An aspartate on a helix of the target offers its negative charge to an incoming binder, alongside a stretch of nonpolar leucine and isoleucine side chains. The target is a DUF2795 domain-containing protein from Micromonosporaceae, possibly just one domain of it, and the binder is a nanobody (VHH) of 114 residues. Every structure and every statement about binding here comes from computational prediction, not measurement.

The target sequence is: MRFSPHFLKYLHPEIFPAQRDTLISAAIKAGAPDEVLEKLGAVDSQEEFTLRRLAQALAETRLSESR

The starting nanobody is: QVQLVETGGGLVQPGGSLRLSCTASGFISSNNTATWYRQAPGKQRELVAVIFSSGNSANYTDSVRGRFTISRDNTKNMVYLQMNSLKPEDTAVYYCNVGNSPSWGQGTQVTVSS

A model of the two together, with the target as the first chain:
Amino acid sequence: MRFSPHFLKYLHPEIFPAQRDTLISAAIKAGAPDEVLEKLGAVDSQEEFTLRRLAQALAETRLSESR
Amino acid sequence: QVQLVETGGGLVQPGGSLRLSCTASGFISSNNTATWYRQAPGKQRELVAVIFSSGNSANYTDSVRGRFTISRDNTKNMVYLQMNSLKPEDTAVYYCNVGNSPSWGQGTQVTVSS
């Protein structure tokens, strides 16, 4: 079983590794919707994310927003 | 095309405050984010703050956290950046943008000097 993180529509693999602010800026330029940008804003600002680590961090944030 | 005009910059002493304004005109989608960037001499343009289209959520680069506040007034197509406790390292030309517009304004110069 696999799933496609929808943030990949807005963040090309070639920008990685990157810190949060770089990821947010790239996503804005690609036209990402608020839901993607808000989730990116919630990750650790000091971590330098690989694509794999970002996918993991966003999945953790998504699960914690069960309302 | 979107036209962006930044105002409110100036010369201020460390610890001072300034409020930047951004007027956006032309074709503007009501669901756009708004962003402030800055560029110091010899450096690349960097993200400062983003306010999401809802107007209720924002994010900030670490160096301005707790000192700067981004806000917007969608009825006037205005975006603001309240800058408090200014430091010399905040010296830069500040630019706003809306959505993913490729257009940039001239920016507004902020100089913090003792």

Residues are numbered sequentially along each chain, not by an antibody scheme. The aspartate is the target's Asp34, and in the starting model it is hydrogen-bonded to Ser53 in the binder's CDR2 loop. Next door, the binder's Phe52 lies against the target's Asp34, Leu37 and Glu38, while its Val50 covers the target's Ile28. The nanobody framework also takes part: Leu47 rests on the target's Asp21 and Ile24, and Tyr60, Thr61 and Asp62 make polar contacts with the target's Arg20, Asp21 and Ser45. Each design below is built on, and compared with, the best one so far, called the incumbent.

The first design carries Thr35→Phe in CDR1, and predicted binding is greatly reduced. The binder's threonine only grazes the target's Ile28, and with phenylalanine no reliable complex is predicted. An aromatic ring might seem a natural partner for isoleucine, but a light contact does not imply spare room, and the ring is probably too large.

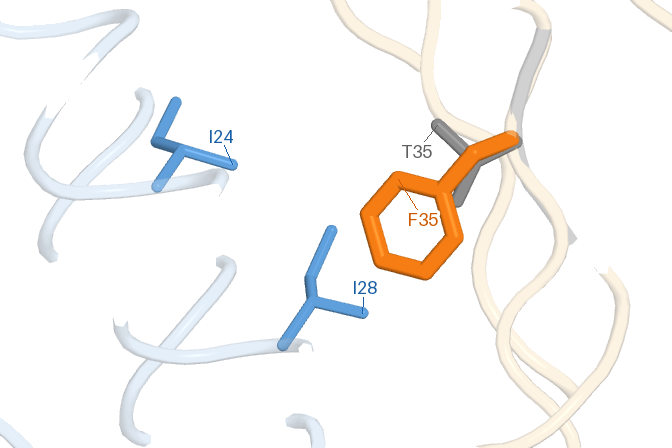
Thr35→Phe, laid onto the earlier design's pose near the target's Ile24 and Ile28, with the old side chain in gray, the new one in orange and target residues in blue. Dashes in these pictures mark polar contacts in a single prediction; the discussion ignores those that don't recur across predictions.

With Thr33→Asn, also in CDR1, predicted binding is improved. Both side chains lie against the target's Leu37, so the contacts do not explain the gain. Asparagine stays fairly small while replacing a branched side chain with an amide, which may suit a spot where nonpolar and acidic surfaces meet. This design becomes the incumbent, and Asn33 is carried forward.

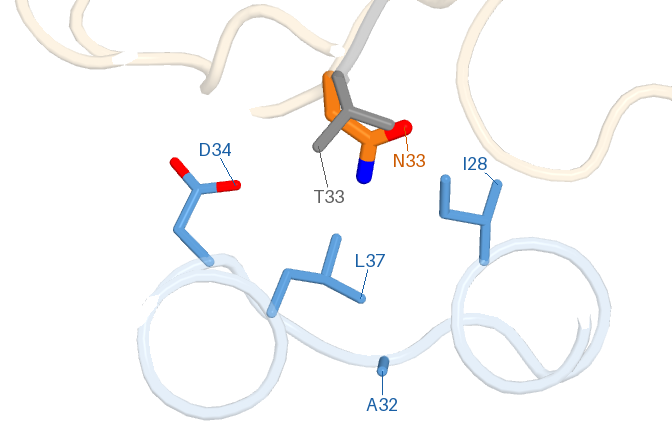
Thr33→Asn, with the target's Ile28, Ala32, Asp34 and Leu37.

Asn33→Tyr/Pro102→Lys, which alters CDR1 and CDR3, ranks far lower. The binder's Asn33 had rested on the target's Leu37, Pro102 had no consistent partner, and the variant yields no dependable pose. Tyrosine may crowd the interface, or losing proline may loosen CDR3, but the two effects cannot be separated.

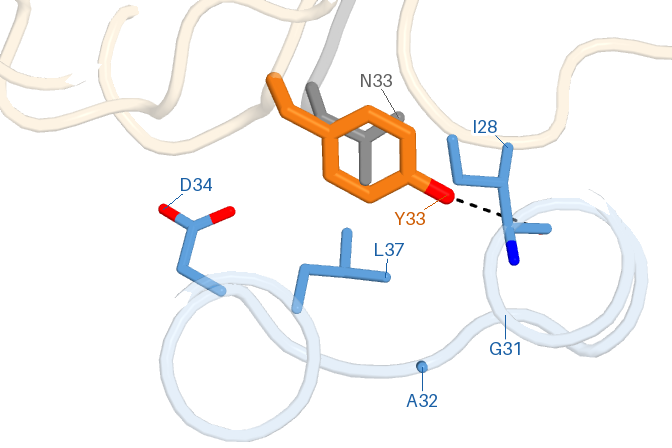
Asn33→Tyr, with the target's Ile28, Gly31, Ala32, Asp34 and Leu37.

Asn33→Tyr/Ser53→Lys pairs the same tyrosine with a CDR2 edit, and predicted affinity decreases sharply. The binder's Ser53 had bonded to the target's Asp34 through both its backbone and its hydroxyl. Lysine could in principle form a salt bridge there, yet the model finds no convincing way to dock the variant. Tyr33 now appears in two poor designs, which makes it suspect without isolating its effect.

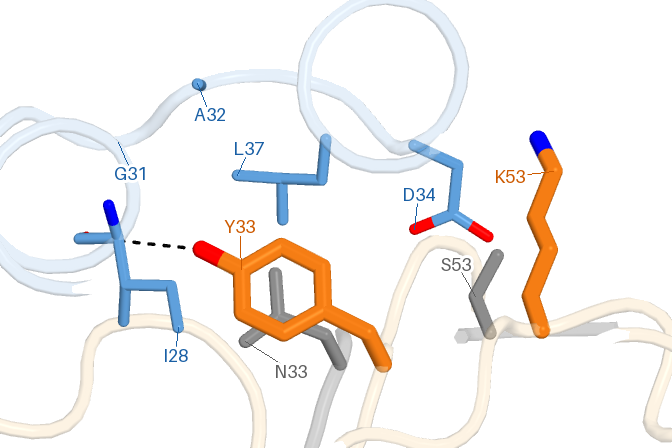
Asn33→Tyr/Ser53→Lys, with the target's Ile28, Gly31, Ala32, Asp34 and Leu37.

For Phe52→Lys/Asn100→Leu, in CDR2 and CDR3, predicted binding is strongly reduced. In the incumbent, Phe52 spans the target's Asp34, Leu37 and Glu38, and Asn100 sits against the target's Lys29 and Gly31. The variant has no trustworthy pose. Lysine complements the nearby acids in charge but lacks a ring's broad, flat surface, while leucine removes a polar group. Either could be responsible.

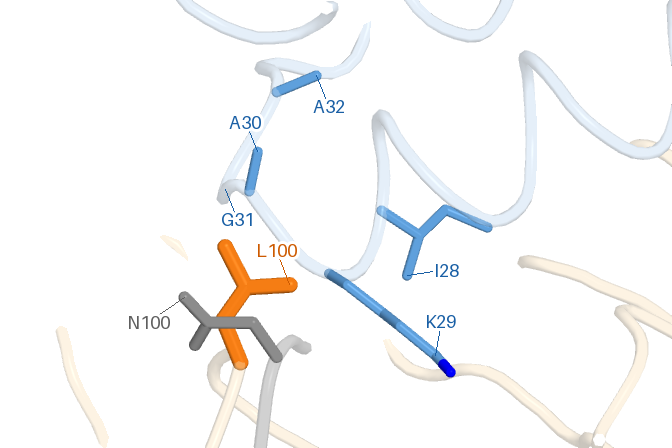
Asn100→Leu, with the target's Ile28, Lys29, Ala30, Gly31 and Ala32.

Thr35→Arg/Phe52→Leu, in CDR1 and CDR2, ranks much lower than the incumbent. Again the complex cannot be modelled with confidence. Arginine brings length and charge to a binder position that just brushed the target's nonpolar Ile28, and leucine offers less surface than phenylalanine to the target's Leu37 and its acidic neighbours. The result fits the idea that binder position 35 has little room, though the edit at 52 could also explain it.

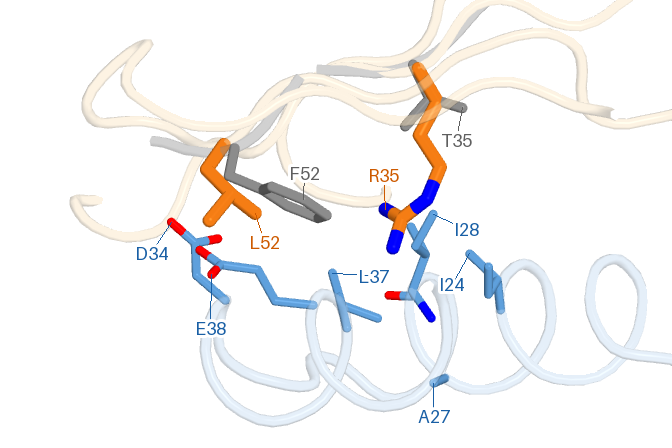
Thr35→Arg/Phe52→Leu, laid onto the earlier design's pose near the target's Ile24, Ile28, Asp34, Leu37 and Glu38.

Ser53→Glu is a single CDR2 edit, and predicted affinity decreases by a large margin. The binder's backbone still bonds to the target's Asp34, but the hydroxyl's bond is gone and a carboxylate now sits close to another carboxylate. That exchange plausibly costs something in this setting, with the rest of the incumbent unchanged. A hydrogen bond gained between the binder's Tyr37 and the target's Ser25 does not make up the difference.

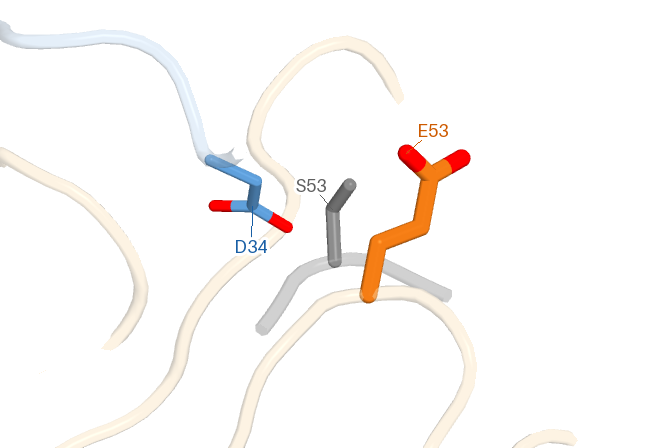
Ser53→Glu, beside the target's Asp34.

One step along CDR2, Ser54→Tyr leaves predicted binding much reduced. Serine has only a glancing contact with the target's Asp34, whereas tyrosine presses against it and bonds to it through the backbone. The binder's Ser57 also gains a hydrogen bond to the target's Glu38. These added contacts do not account for the loss, although covering a carboxylate with a ring may deprive it of water.

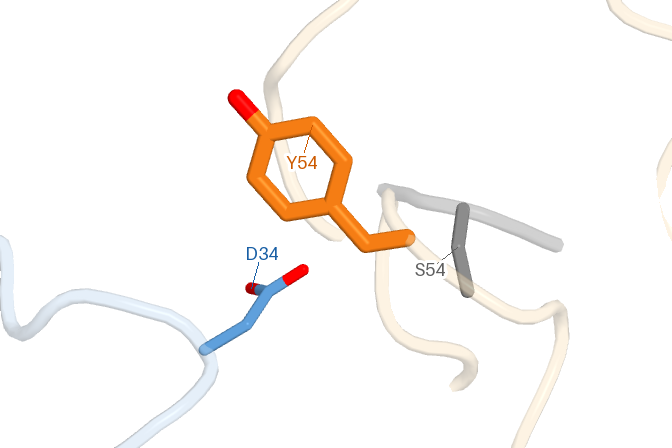
Ser54→Tyr, beside the target's Asp34.

Asn100→Leu on its own, in CDR3, ranks far lower. Leucine touches the target's Lys29 and Gly31 just as asparagine does. Elsewhere the binder's Thr35 settles onto the target's Ile28, and its Tyr37 bonds to the target's Ser25. The contacts give no clear cause, but an amide may be better suited to a lysine and an exposed loop backbone. Because this edit is costly alone, its earlier pairing with Phe52→Lys tells us little about that lysine.

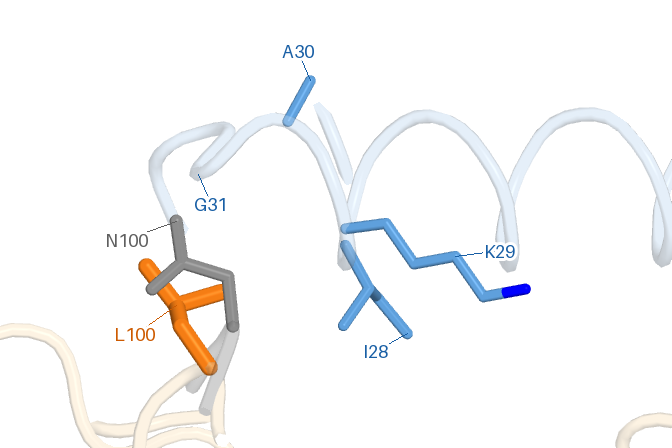
Asn100→Leu, with the target's Ile28, Lys29, Ala30 and Gly31.

With Asn59→Trp/Gly99→Tyr, in CDR2 and CDR3, predicted affinity decreases steeply. The binder's Asn59 had rested on the target's Gly41 and bonded to its backbone; tryptophan loses that bond and leans on the target's Arg20 and Gly41. Tyr99 replaces a glycine that skimmed the target's Ile28, and it packs and hydrogen-bonds at the target's Gly31. Meanwhile the binder's Leu47 loses contact with the target's Asp21, and its Tyr60 loses the backbone bond to the target's Arg20. One or both rings may be shifting the framework out of place.

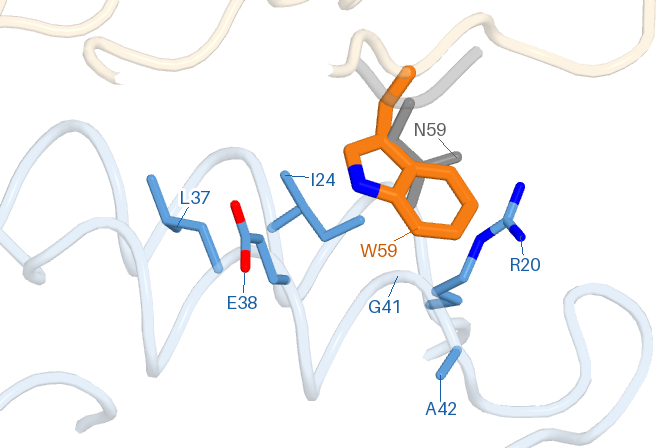
Asn59→Trp, with the target's Arg20, Ile24, Leu37, Glu38, Gly41 and Ala42.

Ser53→Tyr returns to CDR2, and predicted binding is greatly reduced. Serine's bonds to the target's Asp34 give way to a variant with no credible pose. Tyrosine has a hydroxyl too, but carries it at the far end of a rigid ring, where it probably cannot reproduce serine's geometry.

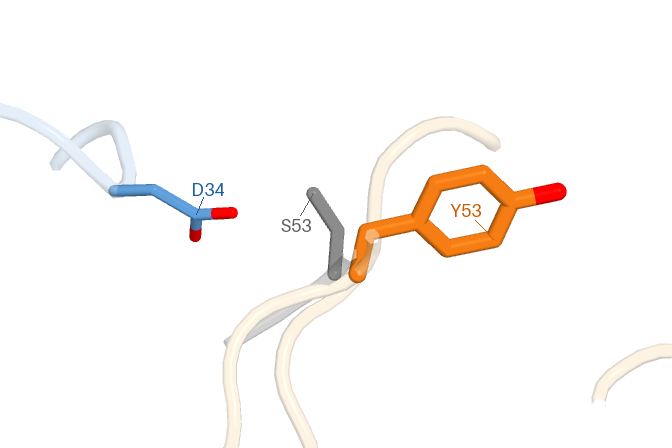
Ser53→Tyr, beside the target's Asp34.

After Ser57→Ala, further along CDR2, predicted binding is essentially unchanged. Serine is only marginally in contact with the target's Glu38, and alanine has no lasting contact at all. The hydroxyl appears to contribute little, and the incumbent stays.

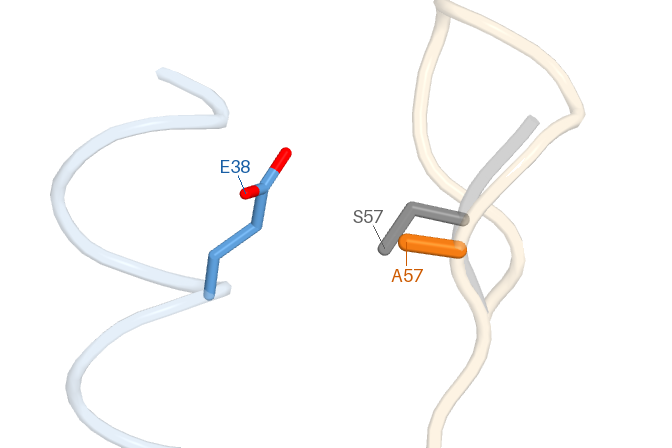
Ser57→Ala, near the target's Glu38.

The CDR2 edit Asn59→Asp ranks far lower. Asparagine bonds to the backbone of the target's Gly41, while the aspartate variant cannot be placed reliably. The two side chains are almost the same size, so chemistry is the likely cause: aspartate cannot ordinarily donate a hydrogen bond, and it brings negative charge toward the target's backbone oxygens.

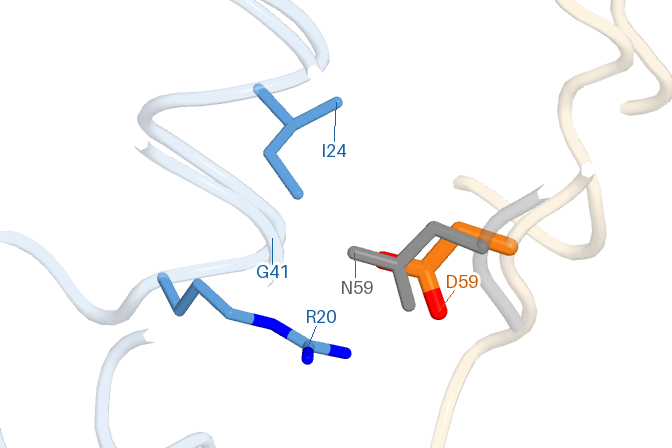
Asn59→Asp, with the target's Arg20, Ile24 and Gly41.

Ser57→Asn, also in CDR2, ranks about level with the incumbent. Asparagine, like serine, only brushes the target's Glu38. Together with the alanine result, this suggests a peripheral position that tolerates small, neutral side chains. The edit is not kept.

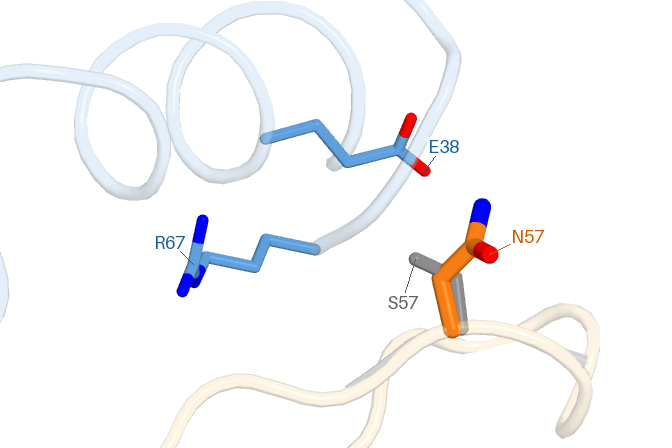
Ser57→Asn, with the target's Glu38 and Arg67.

Ser53→Glu/Asn59→Thr combines two CDR2 edits, and predicted affinity increases. The binder's Glu53 again keeps the backbone bond to the target's Asp34 and again places like charges close together. Thr59 rests on the target's Gly41 without asparagine's hydrogen bond, so that bond is evidently dispensable. The binder's Asn33 now gains a bond to the target's Asp34.

Since Ser53→Glu alone ranks far lower, Thr59 is what makes the difference when Glu53 is present. Perhaps the compact threonine lets the binder settle so that Asn33 replaces the lost serine as a donor. Thr59 is not tested with Ser53, so whether the glutamate helps or is merely tolerated remains open. This design becomes the incumbent, with both edits carried forward.

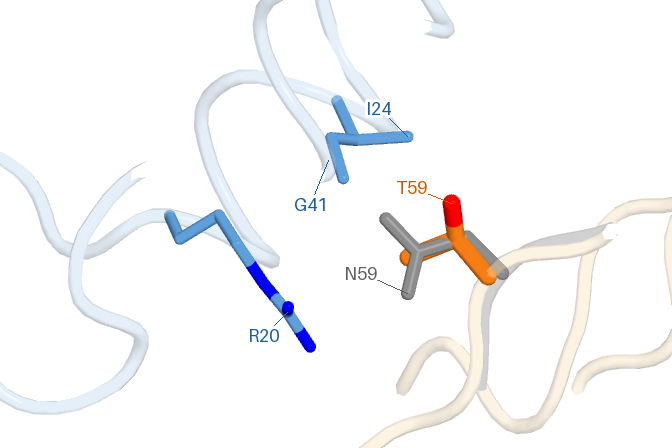
Asn59→Thr, with the target's Arg20, Ile24 and Gly41.

For Asn32→Pro/Thr59→Tyr, in CDR1 and CDR2, predicted binding is sharply reduced. Binder position 32 makes no sustained contact before or after. Tyr59 reaches well beyond threonine, bonding to the target's Arg20 and Asp21 and lying against its Arg20, Ile24 and Gly41. The binder also gains a backbone bond from Ser54 to the target's Asp34 and a salt bridge from Asp62 to the target's Arg20.

However, the binder's Asn33, Tyr60 and Thr61 lose their hydrogen bonds to the target's Asp34, Arg20 and Asp21 respectively, with Thr61 left simply packing there. Tyrosine may displace the framework, as tryptophan may have done, or proline may distort CDR1 beside Asn33. This design cannot distinguish the two.

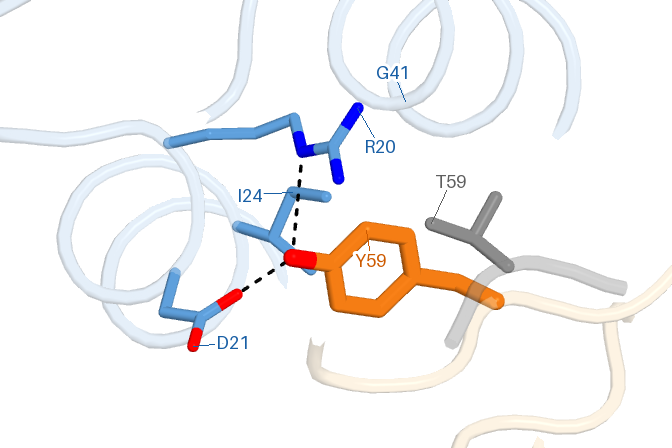
Thr59→Tyr, with the target's Arg20, Asp21, Ile24 and Gly41.

The best design overall is therefore Thr33→Asn/Ser53→Glu/Asn59→Thr. It ranks higher than the starting nanobody, and its interface is predicted with moderate confidence.

Its sequence is: QVQLVETGGGLVQPGGSLRLSCTASGFISSNNNATWYRQAPGKQRELVAVIFESGNSATYTDSVRGRFTISRDNTKNMVYLQMNSLKPEDTAVYYCNVGNSPSWGQGTQVTVSS

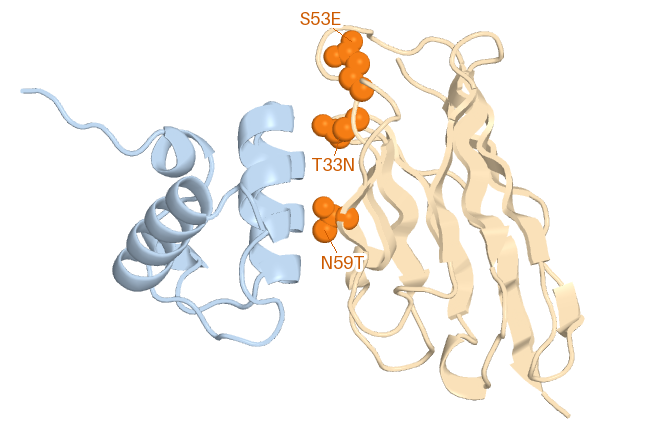
The whole final complex, with the target in pale blue, the binder in pale orange and the side chains that differ from the start as orange spheres.

The predictions favor a binder that covers the target's Ile24, Ile28 and Leu37 with nonpolar side chains, here Leu47, Val50 and Phe52, although the first two are never varied and Phe52 changes only alongside other edits. They favor hydrogen-bond donors around the target's Asp34, supplied by Asn33 and the backbone of binder position 53. The side chain at 53 depends on context, with serine preferred alongside Asn59 and glutamate acceptable alongside Thr59. Against the target's Gly41, binder position 59 does best when compact and neutral, and near the target's Lys29 and Gly31, position 100 prefers asparagine to leucine. The framework bonds from Tyr60 and Thr61 to the target's Arg20 and Asp21 look worth preserving, as do those from Asp62 to the target's Ser45 and Gln46. Binder position 57 allows some freedom.

The predictions disfavor aspartate at binder position 59 and aromatic rings at 35, 53 and 54, and less certainly at 33, 59 and 99, where rings appear only in paired edits. Like charges remain close between the binder's Glu53 and the target's Asp34, and between the binder's Arg65 and the target's Arg20, so neither pairing should be copied as a proven asset. On this surface, the models prefer modest side chains that preserve the existing fit to large ones that add contacts.